The site on this Fido domain-containing protein from Meiothermus hypogaeus poses a problem of mixed chemistry. Arginines, whose charged tips need water or polar partners, lie among aromatic and aliphatic side chains that favor burial, and a binder must accommodate both. Here a helical minibinder of 94 residues is mutated, and each mutant is compared with the parent, the best design so far. All structures and binding effects come from computation, not measurement.

Target: MALPSASFFYRYKGHRYPTGKLVEVLHRNALVRYGGLEGVRDKSALESALYAPISTAGGEDAYPTFFSKVAALGFRLVRNHAFHDANKRTAWLVVETTLHANNYYISRPAIEIEDIMVMMAAGYLSIEGFRVFLLIACNQDYTDKHL

Starting binder: SREKYLKLLKKNLKVLEQVDLDDFDDDSDDDKQELIDEIQVIQARNLSFATGKSFIEPHKELDKVFEGKTMKEVKKIHKEVVKEQKEIIKELEQ

Predicted starting complex, target first:
Amino acid sequence: MALPSASFFYRYKGHRYPTGKLVEVLHRNALVRYGGLEGVRDKSALESALYAPISTAGGEDAYPTFFSKVAALGFRLVRNHAFHDANKRTAWLVVETTLHANNYYISRPAIEIEDIMVMMAAGYLSIEGFRVFLLIACNQDYTDKHL
Amino acid sequence: SREKYLKLLKKNLKVLEQVDLDDFDDDSDDDKQELIDEIQVIQARNLSFATGKSFIEPHKELDKVFEGKTMKEVKKIHKEVVKEQKEIIKELEQ
């Protein structure tokens, strides 16, 4: 039984994923620190991104592993342009906080992360490419098909 | 900046106070984690603003506060956080 809408994470297949409430909190945090226009530009785009971890195709998860689910979430947040401003920064905060909530820790410098997010926003990095980056950044074996 | 910080603290206090601790089952690990999540996110937001650090830094540092805690201890921490935020707000309004 799910708790009321106060929850910041939900559980699915052994991992924890962000709710819309968490994404809104992190977006407002990014705006307070760095400026920009408030608010959701496209609610359906935001909902599509939030749905990525549980989305299915043919009765199976569209993104079968934890890191593929997180990569799809971050990719959709950046590419769907759900917010007026701070889409890349918000997407990264969401990804990093989700990894942390599942006991994975990023150990890469901020400039490298910024370059990755810019490449993804510009269409030069796929979901799988982002998944590989996240595995490397969390000191995981990026050849492991089960991550 | 002081006015923005005070506004943030009041908003976060409201979120914390809306939590009914009696809705959380003392024997549920899932309920415990959900209460921890709320406190950790809200406090990380406050600390990020107060210190100028990125949200994730205080969020990670707060892990140690909750390590090994029982639900009763987490509920006590929630009450202490509420009390502390009220005191900080009162001081800033002076």

The double mutant Q33F/F55L is predicted to bind far worse. In the parent, Gln33 on helix 2 lies against target Arg16, and Phe55 on helix 3 against target Leu26. The mutant cannot be placed reliably, and the two mutations cannot be judged separately.

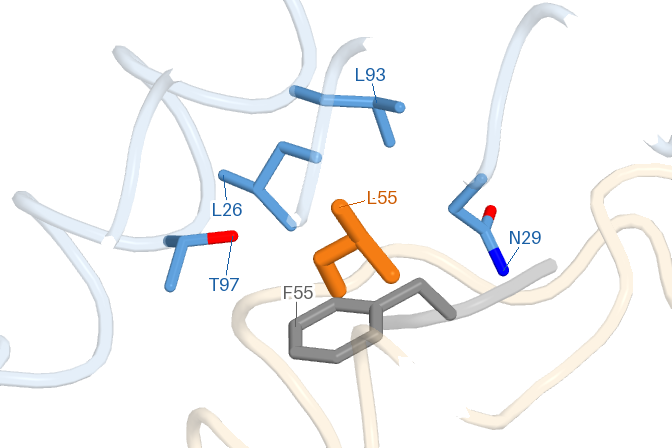
F55L overlaid on the parent's pose near target Leu26, Asn29, Leu93 and Thr97, with the old side chain gray, the new orange and target residues blue. Only one of the repeated predictions is pictured each time, with dashes for its possible hydrogen bonds; a bond that most other predictions lack is treated as absent in the text.

E38Y, on helix 2, is computed to be strongly unfavorable. Glu38 rests against target Phe8, but the tyrosine mutant finds no dependable binding mode. An aromatic neighbor evidently does not guarantee a place for another ring.

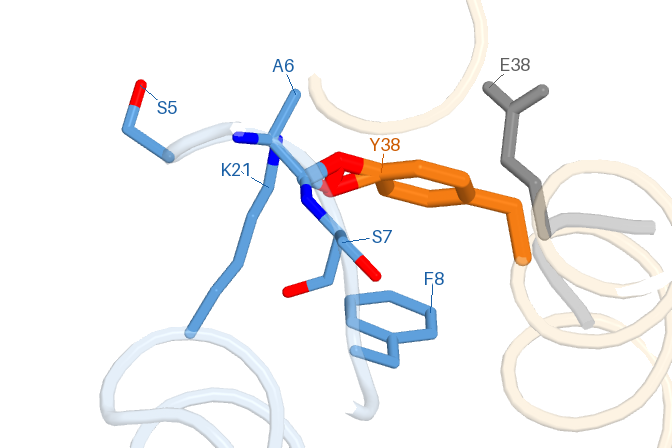
E38Y with target Ser5, Ala6, Ser7, Phe8 and Lys21.

For S48V, the predicted effect is large and negative. Ser48, on helix 2, only grazes target Asn29, yet valine leaves the placement uncertain. A small polar side chain may matter here, though so slight a contact explains little.

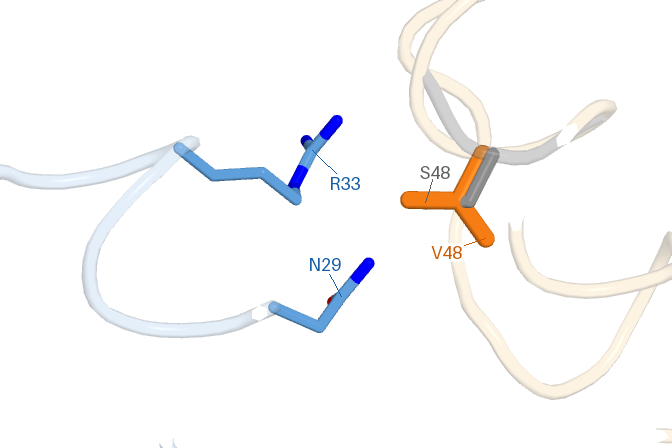
S48V overlaid on the parent's pose, with target Asn29 and Arg33.

D30N and D31E together, both on helix 2, are predicted to bind much worse, with no well-defined complex. Asp30 forms a salt bridge with target Arg11, while Asp31 just brushes target Leu3. Neutralizing the bridging carboxylate is a plausible cause, but neither mutation is tested alone.

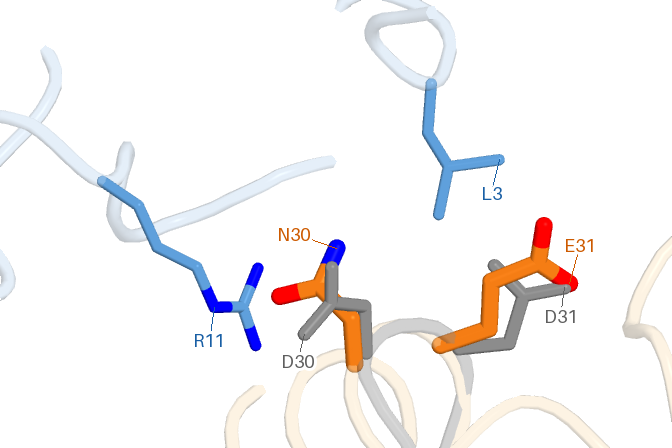
D30N and D31E overlaid on the parent's pose, with target Leu3 and Arg11.

The K11I/H59F mutant is predicted to bind better and becomes the parent. On helix 1, Lys11 holds a positive charge near target Arg28; isoleucine removes that repulsion and lies against the arginine. On helix 3, Phe59 keeps His59's contact with target His100 but gives up the hydrogen bond. The binder also shifts: Lys7 reaches target Val32, and Leu8 target Asn29 and Val32, while helix 2 loses contacts with target Leu3, Leu22 and Val25. The gain belongs to the pair.

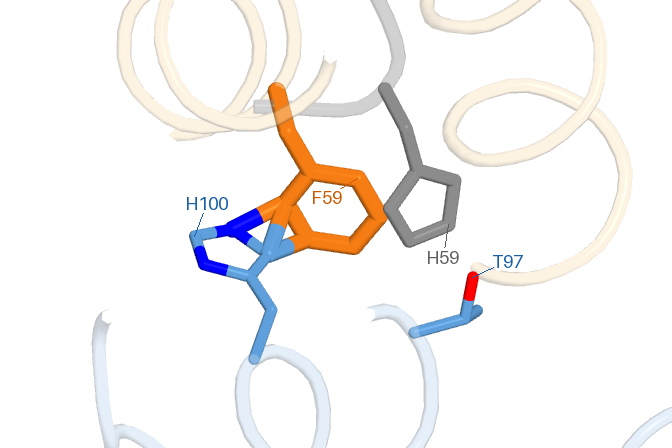
H59F with target Thr97 and His100.

F49T is computed to be unfavorable. Phe49, on helix 2, now lies against target Arg33, whereas threonine makes no lasting contact. A broad ring can cover an arginine side chain, and threonine is probably too short to do so.

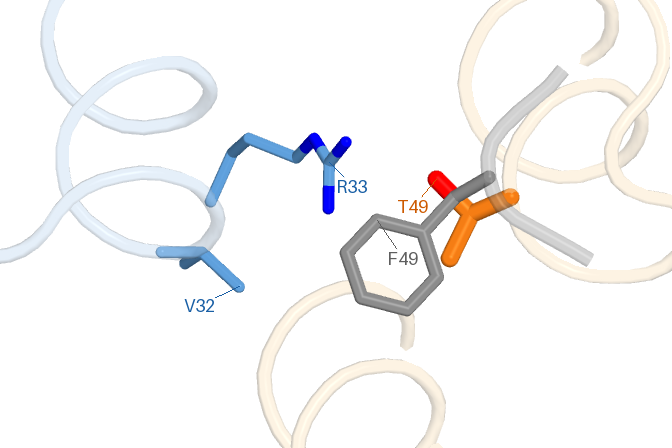
F49T with target Val32 and Arg33.

The predicted effect of I11M is negative. Methionine retains isoleucine's contact with target Arg28 and extends to target Val32, so the contacts do not explain the loss. The cost of ordering a more flexible side chain may contribute.

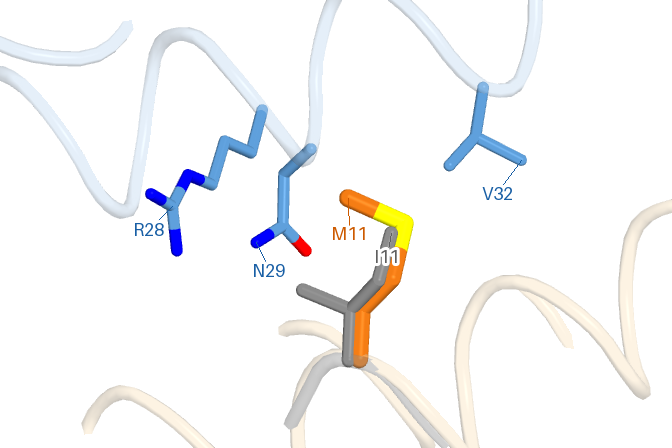
I11M with target Arg28, Asn29 and Val32.

With D37E, on helix 2, the binder is predicted to bind worse. Both acids touch target Phe9 and form a salt bridge with target Arg16. Elsewhere, contacts with target Ala6 and Leu93 appear, but the binder's Glu34 loses contact with target Ser7. The extra methylene may preserve the bridge only by disturbing its surroundings.

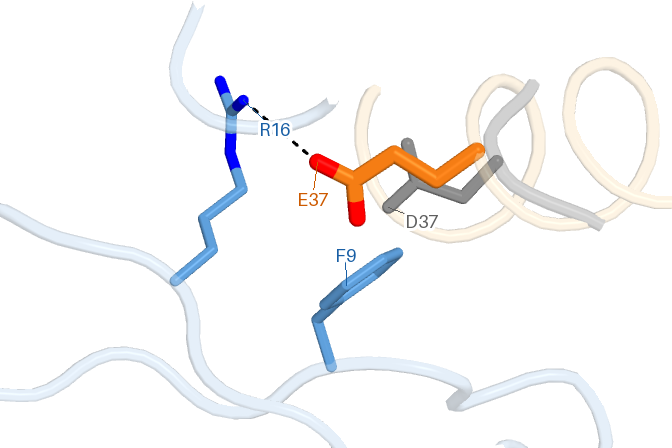
D37E with target Phe9 and Arg16.

Combining K7H and L8E on helix 1 is computed to be highly unfavorable. The parent's Lys7 and Leu8 both meet target Val32, and Leu8 also meets target Asn29. The mutant has no reliable placement, perhaps because this nonpolar contact is disrupted, though either mutation could be responsible.

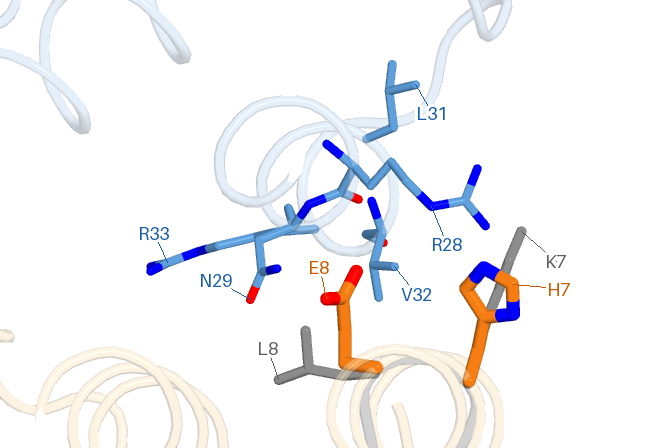
K7H and L8E overlaid on the parent's pose, with target Arg28, Asn29, Leu31, Val32 and Arg33.

D37T is predicted to bind far worse, and its position on the target is uncertain. Threonine cannot replace aspartate's salt bridge to target Arg16. Taken with D37E, this suggests that position 37 needs both a negative charge and a short reach.

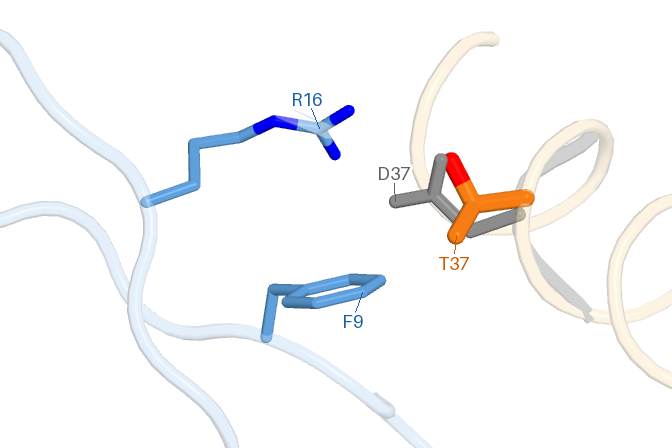
D37T overlaid on the parent's pose, with target Phe9 and Arg16.

For E34D with F55L, the predicted effect is large and positive, and both are carried forward. On helix 2, Asp34 keeps Glu34's hydrogen bond to target Ser7 and adds a salt bridge to target Arg11, which the binder's Asp30 also engages more closely. Leu55 retains Phe55's contact with target Glu96 but not Thr97. The acids gathered around the arginine offer a likely explanation, although neither mutation is isolated. Leucine at 55 is thus acceptable in this setting, despite its presence in the Q33F/F55L mutant.

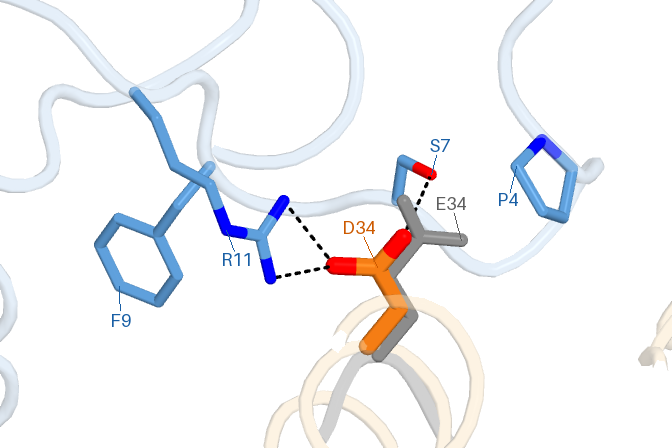
E34D with target Pro4, Ser7, Phe9 and Arg11.

The I56T mutant is predicted to bind better and takes over as parent. Like isoleucine, threonine at this helix 3 position touches target Tyr105, but its hydroxyl adds a hydrogen bond to the backbone of target Ile106. The benefit probably comes from keeping a branched shape while satisfying a polar group in the target's loop.

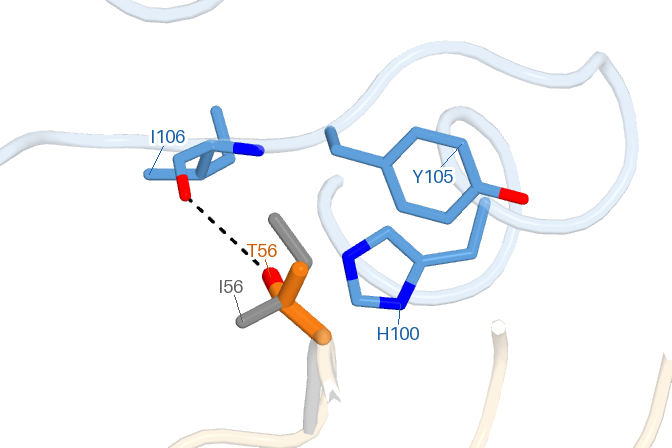
I56T with target His100, Tyr105 and Ile106.

On this parent, E38Y is computed to be unfavorable. Tyrosine touches target Ala6 and Phe8, just as glutamate does, while the binder's Ile11 loses contact with target Arg28. In light of the earlier E38Y mutant, the ring seems to add bulk without finding a new partner.

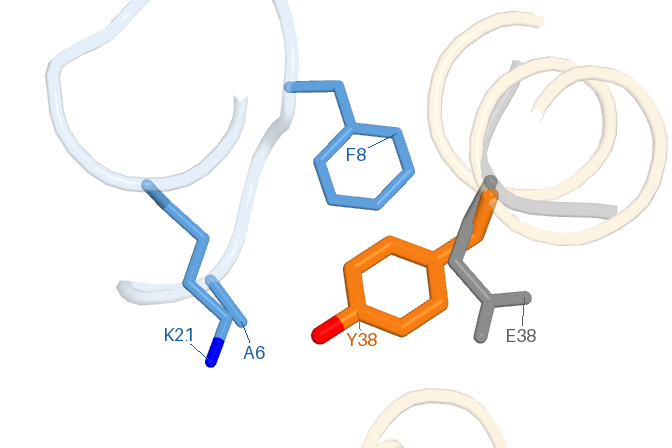
E38Y with target Ala6, Phe8 and Lys21.

D25M leaves predicted binding essentially unchanged and is not kept. Asp25, in a binder loop, only skims target Met1; methionine makes no persistent contact, and the binder's Phe24 parts from target Pro4. This edge of the interface appears to contribute little.

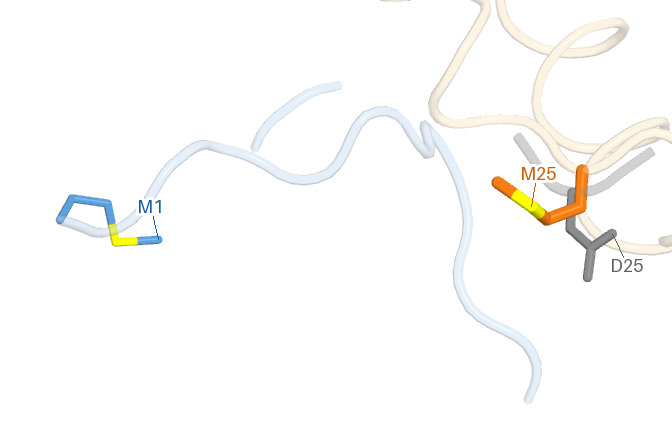
D25M with target Met1.

Alone, L8E is predicted to bind much worse. Glutamate stays against target Asn29 and gains a salt bridge with target Arg33, but loses leucine's contact with target Val32. The ion pair apparently cannot repay the lost nonpolar contact and the cost of stripping water from a carboxylate. This mutation could also account for the K7H/L8E result.

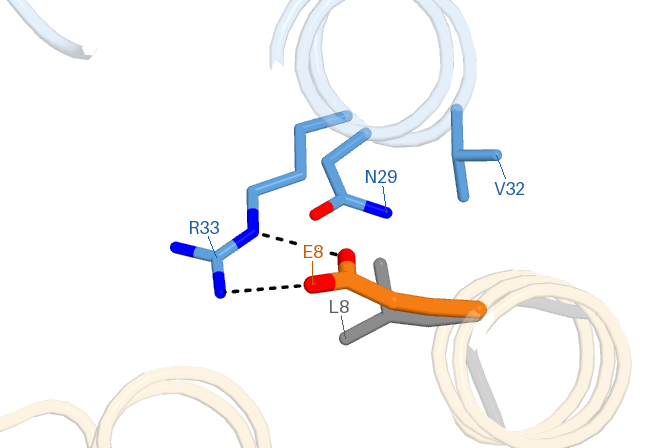
L8E with target Asn29, Val32 and Arg33.

R45L, on helix 2, is computed to be favorable and is kept. Arg45 lies against target Leu26 and Leu93. Leucine keeps the Leu26 contact, reaches target Asn29, and hydrogen-bonds through its backbone to target Arg33. The binder's Ser48 now bonds to that arginine too, and Leu55 takes up the contact with target Leu93. Removing a positive charge from a leucine-lined patch beside an arginine probably lets the surfaces fit more closely.

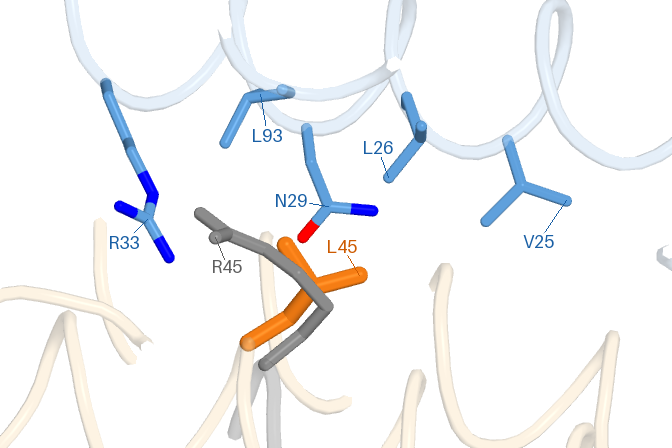
R45L with target Val25, Leu26, Asn29, Arg33 and Leu93.

The best design carries K11I, E34D, R45L, F55L, I56T and H59F. It is predicted to bind far better than the starting binder, through a confidently modelled interface.

Final binder: SREKYLKLLKINLKVLEQVDLDDFDDDSDDDKQDLIDEIQVIQALNLSFATGKSLTEPFKELDKVFEGKTMKEVKKIHKEVVKEQKEIIKELEQ

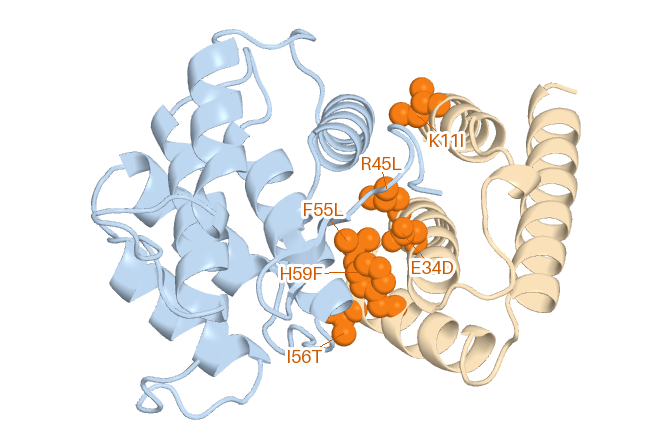
The final complex, with the target pale blue, the binder pale orange and side chains that differ from the start as orange spheres.

The predictions favor a binder that treats the target's arginines differently according to their surroundings. Target Arg11 and Arg16 are best met by short acids on helix 2: Asp30 and Asp34 for the former, Asp37 for the latter. Around target Arg28, Val32 and Arg33, the preference is mostly for nonpolar cover, from Leu8, Ile11 and Phe49, with the small Ser48 supplying a hydrogen bond. Leu45 suits the patch at target Leu26, while Glu38, Val41 and Ile42 surround target Phe8. On helix 3, Thr56 offers a hydroxyl to the backbone of target Ile106; Leu55 and Phe59 cover target Leu93 and His100, though each enters only alongside another mutation.

The same predictions argue against an acid at binder position 8, methionine at 11, a longer or neutral side chain at 37, tyrosine at 38, valine at 48 and loss of the ring at 49. Positive charge at 45, and probably at 11, is also best avoided. A new salt bridge or an extra contact is not enough in itself: the favored side chains match both the polarity of their patch and the distance to it.